The target is TusB, a sulfurtransferase complex subunit from a Candidatus Bathyarchaeota archaeon. The site lies near its C-terminus, where a helix with a hydrophobic face runs into a final β-strand. The binder is a nanobody, numbered sequentially along its chain rather than by an antibody scheme. All structures and binding changes here come from computation, not experiment.

Target sequence: MLIILSKSPFVGDYASIFDMALRAVQKGEKVGVLHIHDSCTALTSDEYSKKLVDAGLNVYALKADCEARGLLKKIKKEVKIVDYQDWVKLVMDEYDRIVSWT

Starting nanobody: QVQLQESGGGLVQTGGSLRLSCKASGRDVSRLIVAWSRQAPGKQREFVASIRLSTGKPYYSGSVKGRFTVSRDNAKETVYLQMNDLKPEDSAVYYCAAFYDDGSSSSGEDLRYWGRGTQVTVSS

In silico complex, binder last:
Amino acid sequence: MLIILSKSPFVGDYASIFDMALRAVQKGEKVGVLHIHDSCTALTSDEYSKKLVDAGLNVYALKADCEARGLLKKIKKEVKIVDYQDWVKLVMDEYDRIVSWT
Amino acid sequence: QVQLQESGGGLVQTGGSLRLSCKASGRDVSRLIVAWSRQAPGKQREFVASIRLSTGKPYYSGSVKGRFTVSRDNAKETVYLQMNDLKPEDSAVYYCAAFYDDGSSSSGEDLRYWGRGTQVTVSS
């Protein structure tokens, strides 16, 4: 399951998103979270980024959205920075189901 | 909601060319990323090429780069896949798919919209 997160997780119902992702990981599903738009700002937090990685999630950020917000140097090393080509591959090839959380 | 309609599939000889079309209709079509995927019998579906309609920027899989060209005609709401130097390995059902470039979708549903597919058969 790939979760597309566009709003900051600190604004919405992040706990529900995280619980859904954890349940999917516990069932043995490959789970990733792609951060686009304003959600990229959360990836400057060591606490947030580490929580996702420690839960067994693949953590992605769209490069263009990070650059547009001046975040690229502030994003933690555990986060996989992807361009639009990589995003299309994630959506089309890498995951069985794609869920938007906007 | 988005609806996708593929056309242009058929039988072609090795080394030949075909052009596939995908007509996209619905809300905010200019904000779509449109992708071509293909599936041969007994194989997994694979990404072929995509185009972001807002910018016209194309992307290609390594297996088709240099042989295939994706393009858009925004006035016709149509995406094209020009396939040149076709090989028997290119034989598959080709699907048009799309998703919004802001990651938006209908609640509780997969992000992607799918066409019905068009068959491409490359003979030796």

Initially, the nanobody covers the target's helix residues W87, V88, V91 and M92 with its own I33, A35, F47, A97, F99 and W114. Its CDR2 reaches target Y84 and Q85, while CDR3 follows the strand around target I98 and S100. Every mutation is in the nanobody, and each variant is built on and compared with the baseline, the best design up to that point.

D110→E, in CDR3, leaves predicted affinity about the same. Like aspartate, the longer glutamate rests against target I98 and hydrogen-bonds to its backbone, so there seems to be room for either acid. Nanobody G108 gains a backbone hydrogen bond with target S100, while nanobody R52 loses its bond to target Y84.

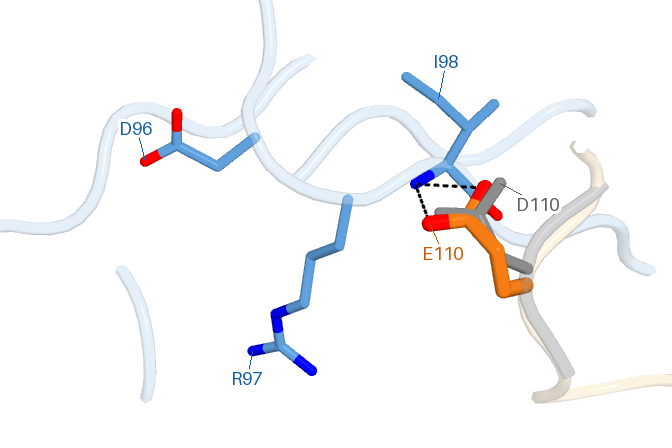
D110→E beside target D96, R97 and I98, with the old side chain gray, the new one orange and target residues blue. Here and below, any dashes link polar atoms that lie close in one sampled model; only those that persist from model to model count as bonds in the text.

With D110→V, computed binding goes down. Valine touches target I98 and S100, but its side chain cannot hydrogen-bond, so it bonds to I98 through its backbone instead. The pose shifts: nanobody R45 finds a salt bridge with target D93, and nanobody A35 leaves target M92. The acid may help hold the loop in register with the strand.

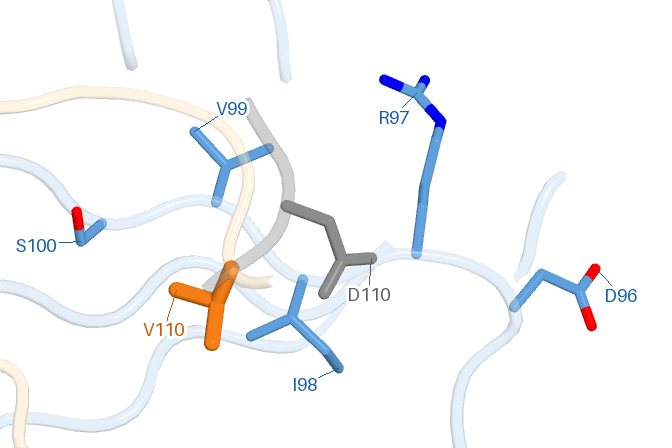
D110→V with target residues D96 through S100.

The CDR3 mutation D101→G underperforms in silico. Both residues only graze target W87, so direct contact explains little. Elsewhere, the loop gains hydrogen bonds to target H37 and T102, but nanobody G103 loses its bond to target S100 and nanobody I33 leaves W87. Glycine's flexibility may let the loop settle less favorably.

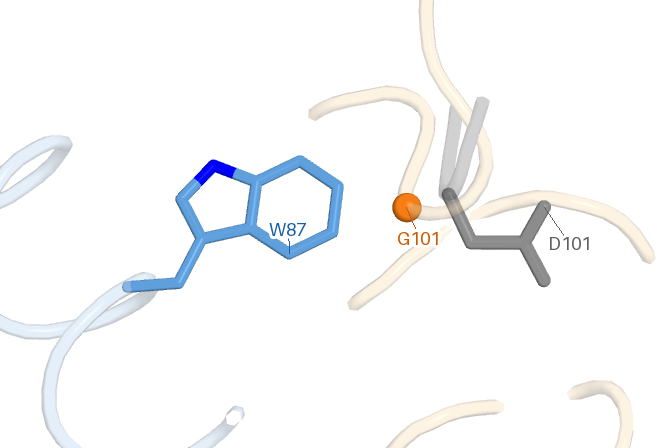
D101→G near target W87.

Y59→T/F99→M/D102→T/S105→D brings a large predicted loss. In CDR2, threonine keeps the tyrosine's contact with target Q85 but not Y84. In CDR3, methionine trades target V88 for M92, while positions 102 and 105 remain peripheral. Nanobody D110 and L111 also lose their hydrogen bonds to target I98. A loosened hold on the strand is a plausible cause, though no single mutation can be blamed.

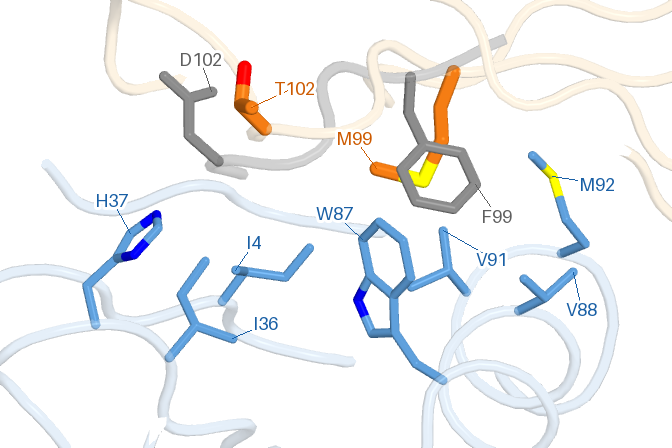
F99→M and D102→T, with target residues including H37, W87, V88, V91 and M92.

R52→K/F99→M/D102→E/L111→G is far less likely to bind, by the model, and its placement is too uncertain to read new contacts. It alters CDR2's link to target Y84, removes the aromatic ring from the helix face and strips away a side chain lying against target I98. Any of these could contribute.

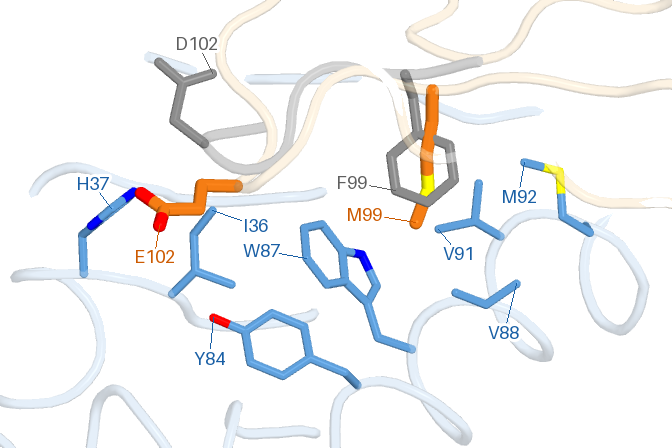
F99→M and D102→E, with target residues including H37, Y84, W87, V88 and V91.

S105→T makes no clear difference to computed binding. Threonine's extra methyl group turns a glancing contact with target S100 into a fuller one, and nanobody D102 gains a backbone hydrogen bond to target H37. The bond from nanobody R52 to target Y84 disappears again. Since it also vanishes in the neutral D110→E variant, its loss alone says little about an outcome.

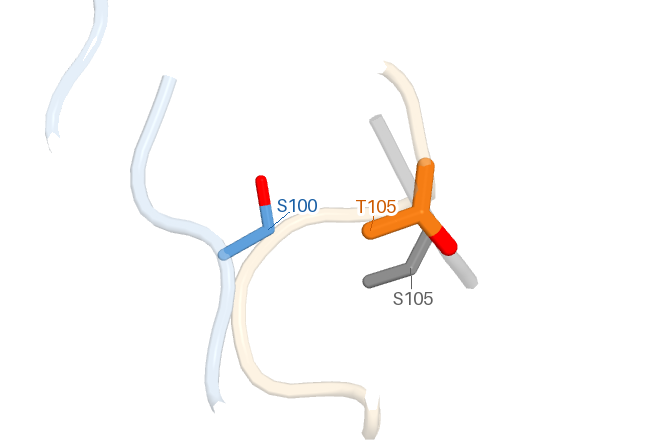
S105→T next to target S100.

Predicted affinity is much lower with R112→S, which yields no reliable model of the complex. In the baseline, this CDR3 arginine lies against target V91 and I98 and hydrogen-bonds to the backbone of V91 and D96, tying the helix end to the start of the strand. Serine is presumably too short for either job.

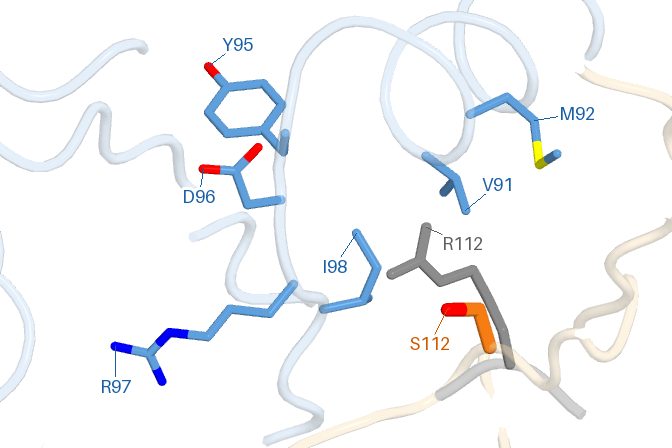
R112→S with target V91, M92 and Y95 through I98.

F99→L gives a predicted loss. Phenylalanine spans target W87, V88 and V91, whereas leucine no longer reaches V88, and nanobody D110 loses its hydrogen bond to target I98. Leucine is hydrophobic too, so the result suggests that this patch needs broad coverage as well as a nonpolar partner.

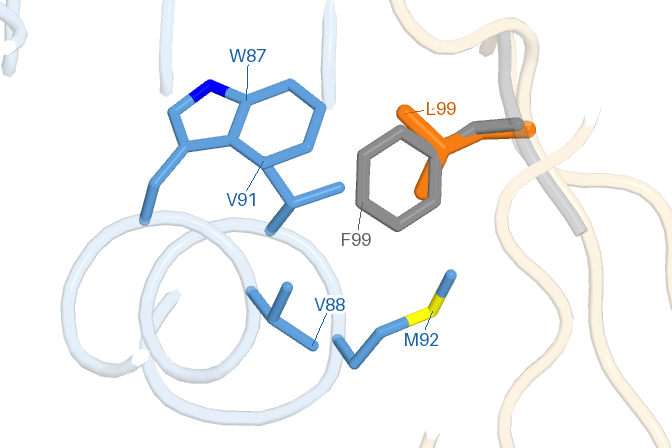
F99→L against target W87, V88, V91 and M92.

L111→V outperforms the baseline in silico. The backbone hydrogen bond with target I98 stays, and the side chain's contacts spread from I98 to target I4, V99 and S100. Valine is smaller, but β-branched residues favor an extended backbone, which may seat this part of CDR3 more closely along the strand. This variant becomes the baseline.

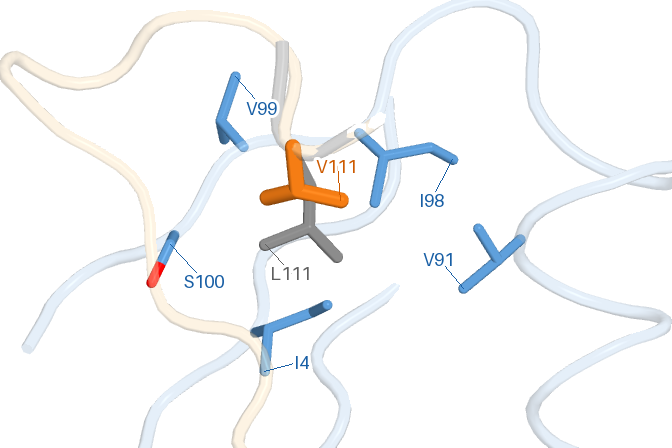
L111→V with target I4, V91, I98, V99 and S100.

Predicted affinity holds steady with Y100→F. With or without its hydroxyl, this CDR3 ring only brushes target W87, so the hydroxyl appears to add little to the interface.

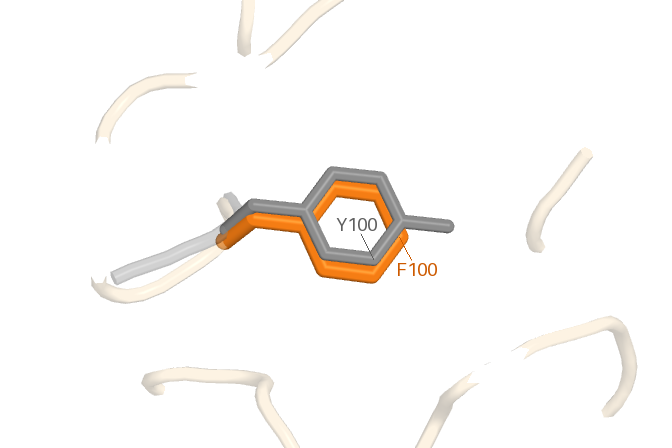
Y100→F, with no target residue close enough to be drawn.

For R52→P/A97→S/F99→S/G108→N, computed binding goes down sharply, and no dependable binding arrangement emerges. The serines put small polar groups where alanine met target M92 and phenylalanine covered the helix face. Proline cannot reproduce arginine's hydrogen bond to target Y84, and asparagine adds bulk near target V99 and S100. Lost hydrophobic coverage is a likely factor, but the effects cannot be separated.

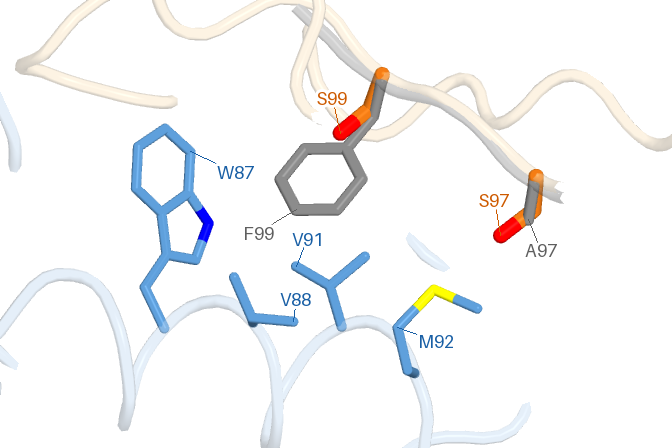
F99→S and A97→S near target W87, V88, V91 and M92, with the variant laid onto the earlier design's pose.

R112→K produces a large predicted loss. Lysine still touches target V91 and I98 and bonds to the V91 backbone, but the bond to target D96 is gone, and nanobody D110 lets go of I98. Positive charge is evidently not enough. Arginine's broad guanidinium group can bridge separate backbone carbonyls, a geometry that lysine's amine probably cannot match here.

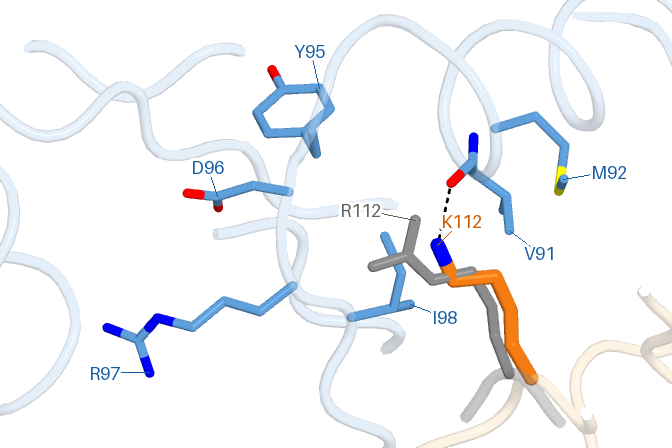
R112→K with target V91, M92 and Y95 through I98.

Y59→W/Y100→K/D101→A/R112→Y underperforms by a wide margin in silico, and the model cannot place it with confidence. Position 59 borders target Q85, while positions 100 and 101 had only faint contacts with the helix. Given the single mutations at 112, losing the arginine is the leading suspect, although this variant does not isolate it.

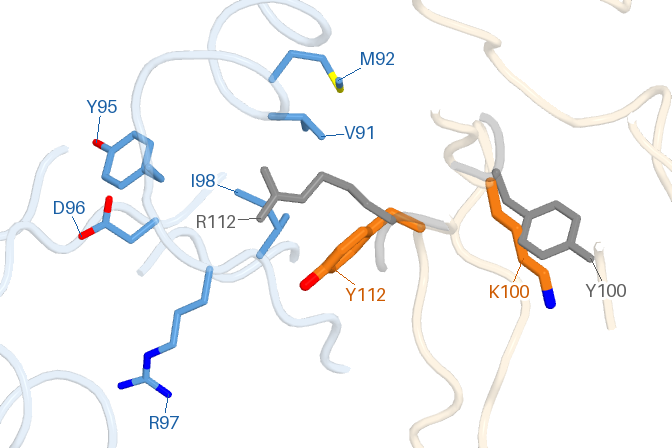
R112→Y and Y100→K, with target residues including V91, D96 and I98 and the variant laid onto the earlier design's pose.

V111→T is less likely to bind, by the model. Threonine keeps the backbone bond with target I98 and contact with I98 and S100, but loses target I4 and V99, and nanobody D110 disengages from I98. Since threonine is also β-branched and similar in size, shape alone does not account for valine's advantage. The spot seems to prefer a methyl to a hydroxyl.

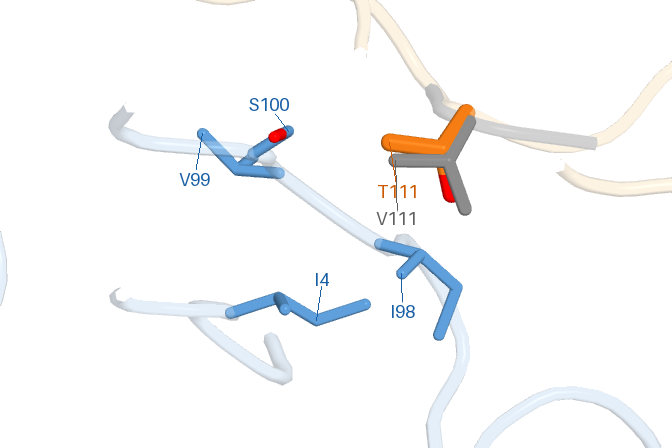
V111→T with target I4, I98, V99 and S100.

Predicted affinity is lower with G103→R, in CDR3. Arginine reaches target I36, L62 and W87 and forms a salt bridge with target D65. However, the glycine's backbone bond to target S100 is lost, and nanobody V111 pulls away from target V99 and S100. Fitting in the long side chain may cost more along the strand than its new contacts repay.

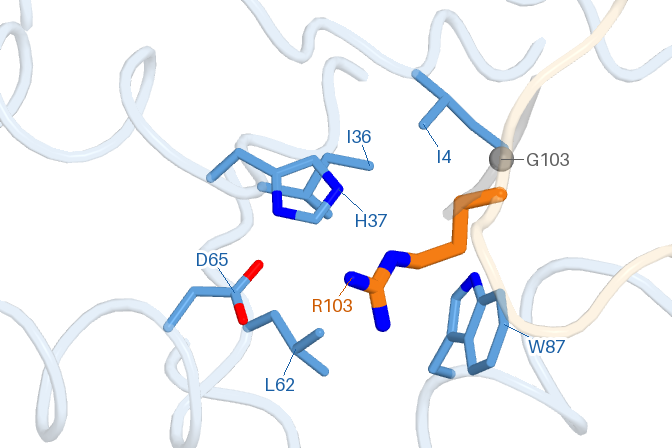
G103→R with target residues including I36, L62, D65 and W87.

D102→Y/E109→W/D110→Y/R112→K also lowers computed binding. Y102 finds no lasting partner, W109 lies over target M1 and R97 through V99, and Y110 meets target I4, V91 and I98. K112 bonds to the backbone of target V91 and Y95 rather than V91 and D96. The pose shifts, taking nanobody A35 and F47 off target M92. The drop is smaller than with R112→K alone, so the other mutations may partly compensate.

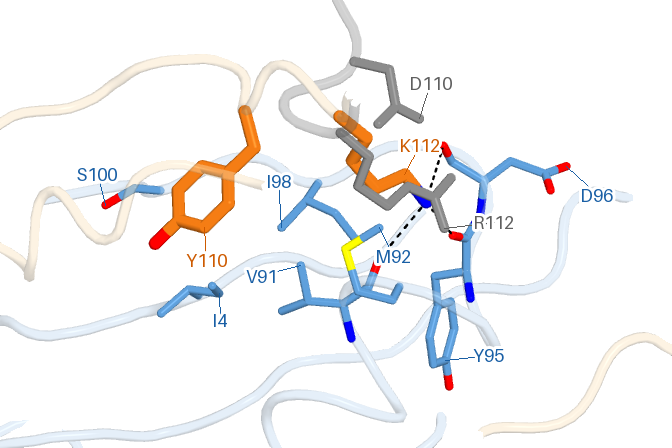
R112→K and D110→Y near target I4, V91, Y95 and I98, with the old binder laid onto the new pose.

F99→W/S104→R/S106→P/D110→E delivers a predicted gain. Tryptophan covers target W87, V88, V91 and M92, as phenylalanine does in the baseline, but with a larger ring. R104 has no consistent partner, P106 skims target S100, and E110 preserves the bond to target I98. Nanobody S50 now meets target V88 as I33 leaves it, and nanobody V111 loses target I4. Nanobody D102 and S107 gain hydrogen bonds to target H37 and T102, respectively.

Fuller coverage of the helix or a loop stiffened by proline could be responsible, but neither is tested separately, and D110→E was neutral by itself. All four mutations carry into the new baseline.

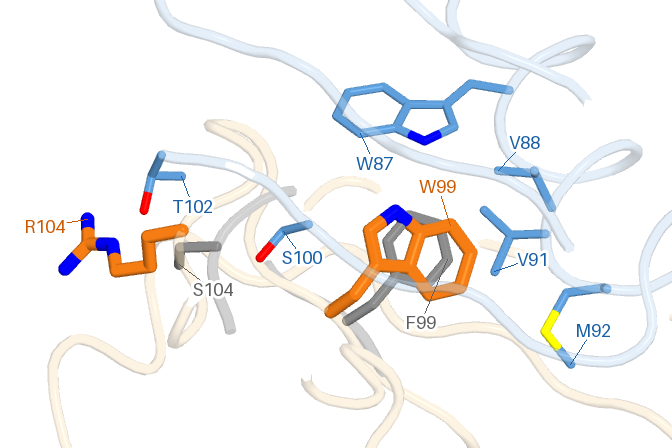
F99→W and S104→R with target W87, V88, V91, M92, S100 and T102.

Y59→H performs about as well as the baseline in silico. Histidine keeps the tyrosine's contact with target Q85, suggesting that a smaller, more polar ring suffices at this edge of the site. The baseline retains tyrosine.

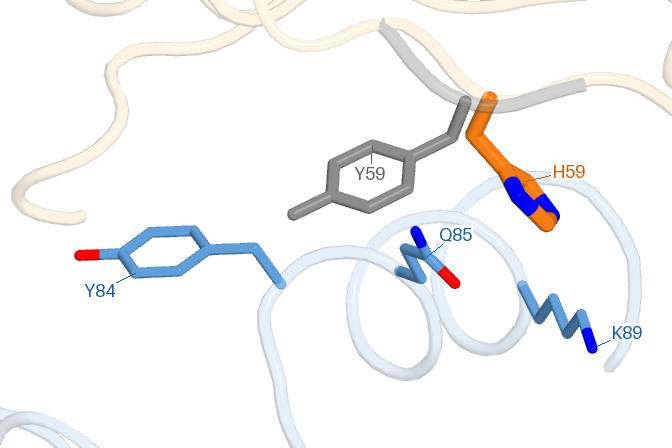
Y59→H beside target Y84, Q85 and K89.

With S105→G, computed binding goes up. The backbone hydrogen bond from this position moves from target S100 to the C-terminal T102, while nanobody D102 loses its bond to target H37. Glycine allows backbone angles that serine and threonine disfavor, which may help the loop turn around the target's tail. The mutation is kept.

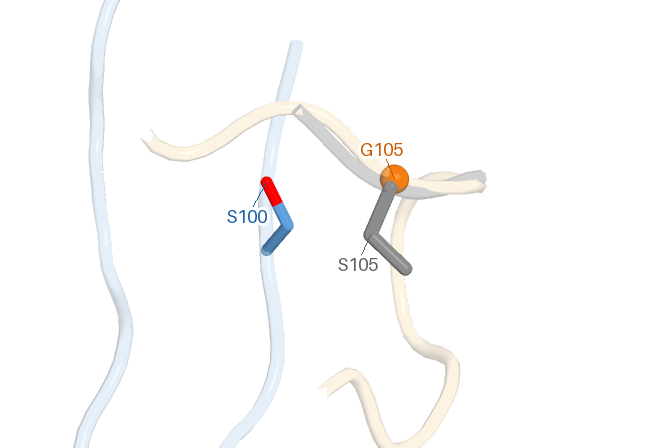
S105→G near target S100.

The best design overall therefore carries F99→W/S104→R/S105→G/S106→P/D110→E/L111→V, all in CDR3. Its predicted affinity is far higher than the starting nanobody's, and its interface is modelled with confidence.

Final nanobody: QVQLQESGGGLVQTGGSLRLSCKASGRDVSRLIVAWSRQAPGKQREFVASIRLSTGKPYYSGSVKGRFTVSRDNAKETVYLQMNDLKPEDSAVYYCAAWYDDGRGPSGEEVRYWGRGTQVTVSS

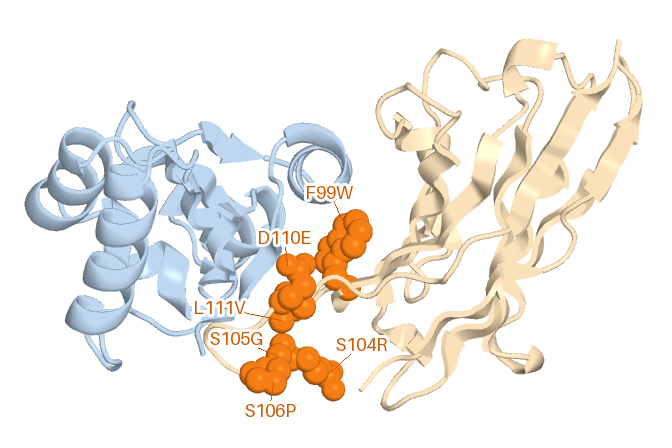
The whole final complex, with the target pale blue, the binder pale orange and the side chains that differ from the start shown as orange spheres.

On the target's helix, the predictions favor broad hydrophobic coverage of W87, V88, V91 and M92. A large aromatic at nanobody position 99 supplies it, surrounded by I33, A35, F47, S50, A97 and W114. Where the helix gives way to the strand, they strongly favor arginine at nanobody position 112, bonded to the backbone of target V91 and D96.

Along the strand, they favor an acid at nanobody position 110 and a compact, nonpolar valine at 111, both hydrogen-bonded to the backbone of target I98. Further on, the preferred loop has glycines at 103, 105 and 108 and serine at 107, and bonds to target S100 and T102. Nanobody positions 59 and 100 tolerate the conservative ring swaps tried.

The predictions argue against replacing nanobody R112, even with lysine, or shrinking the aromatic at 99. They also disfavor glycine at 101, arginine at 103, valine at 110 and threonine at 111. New contacts, salt bridges included, do not appear to pay when they come at the expense of the hold on the helix and strand.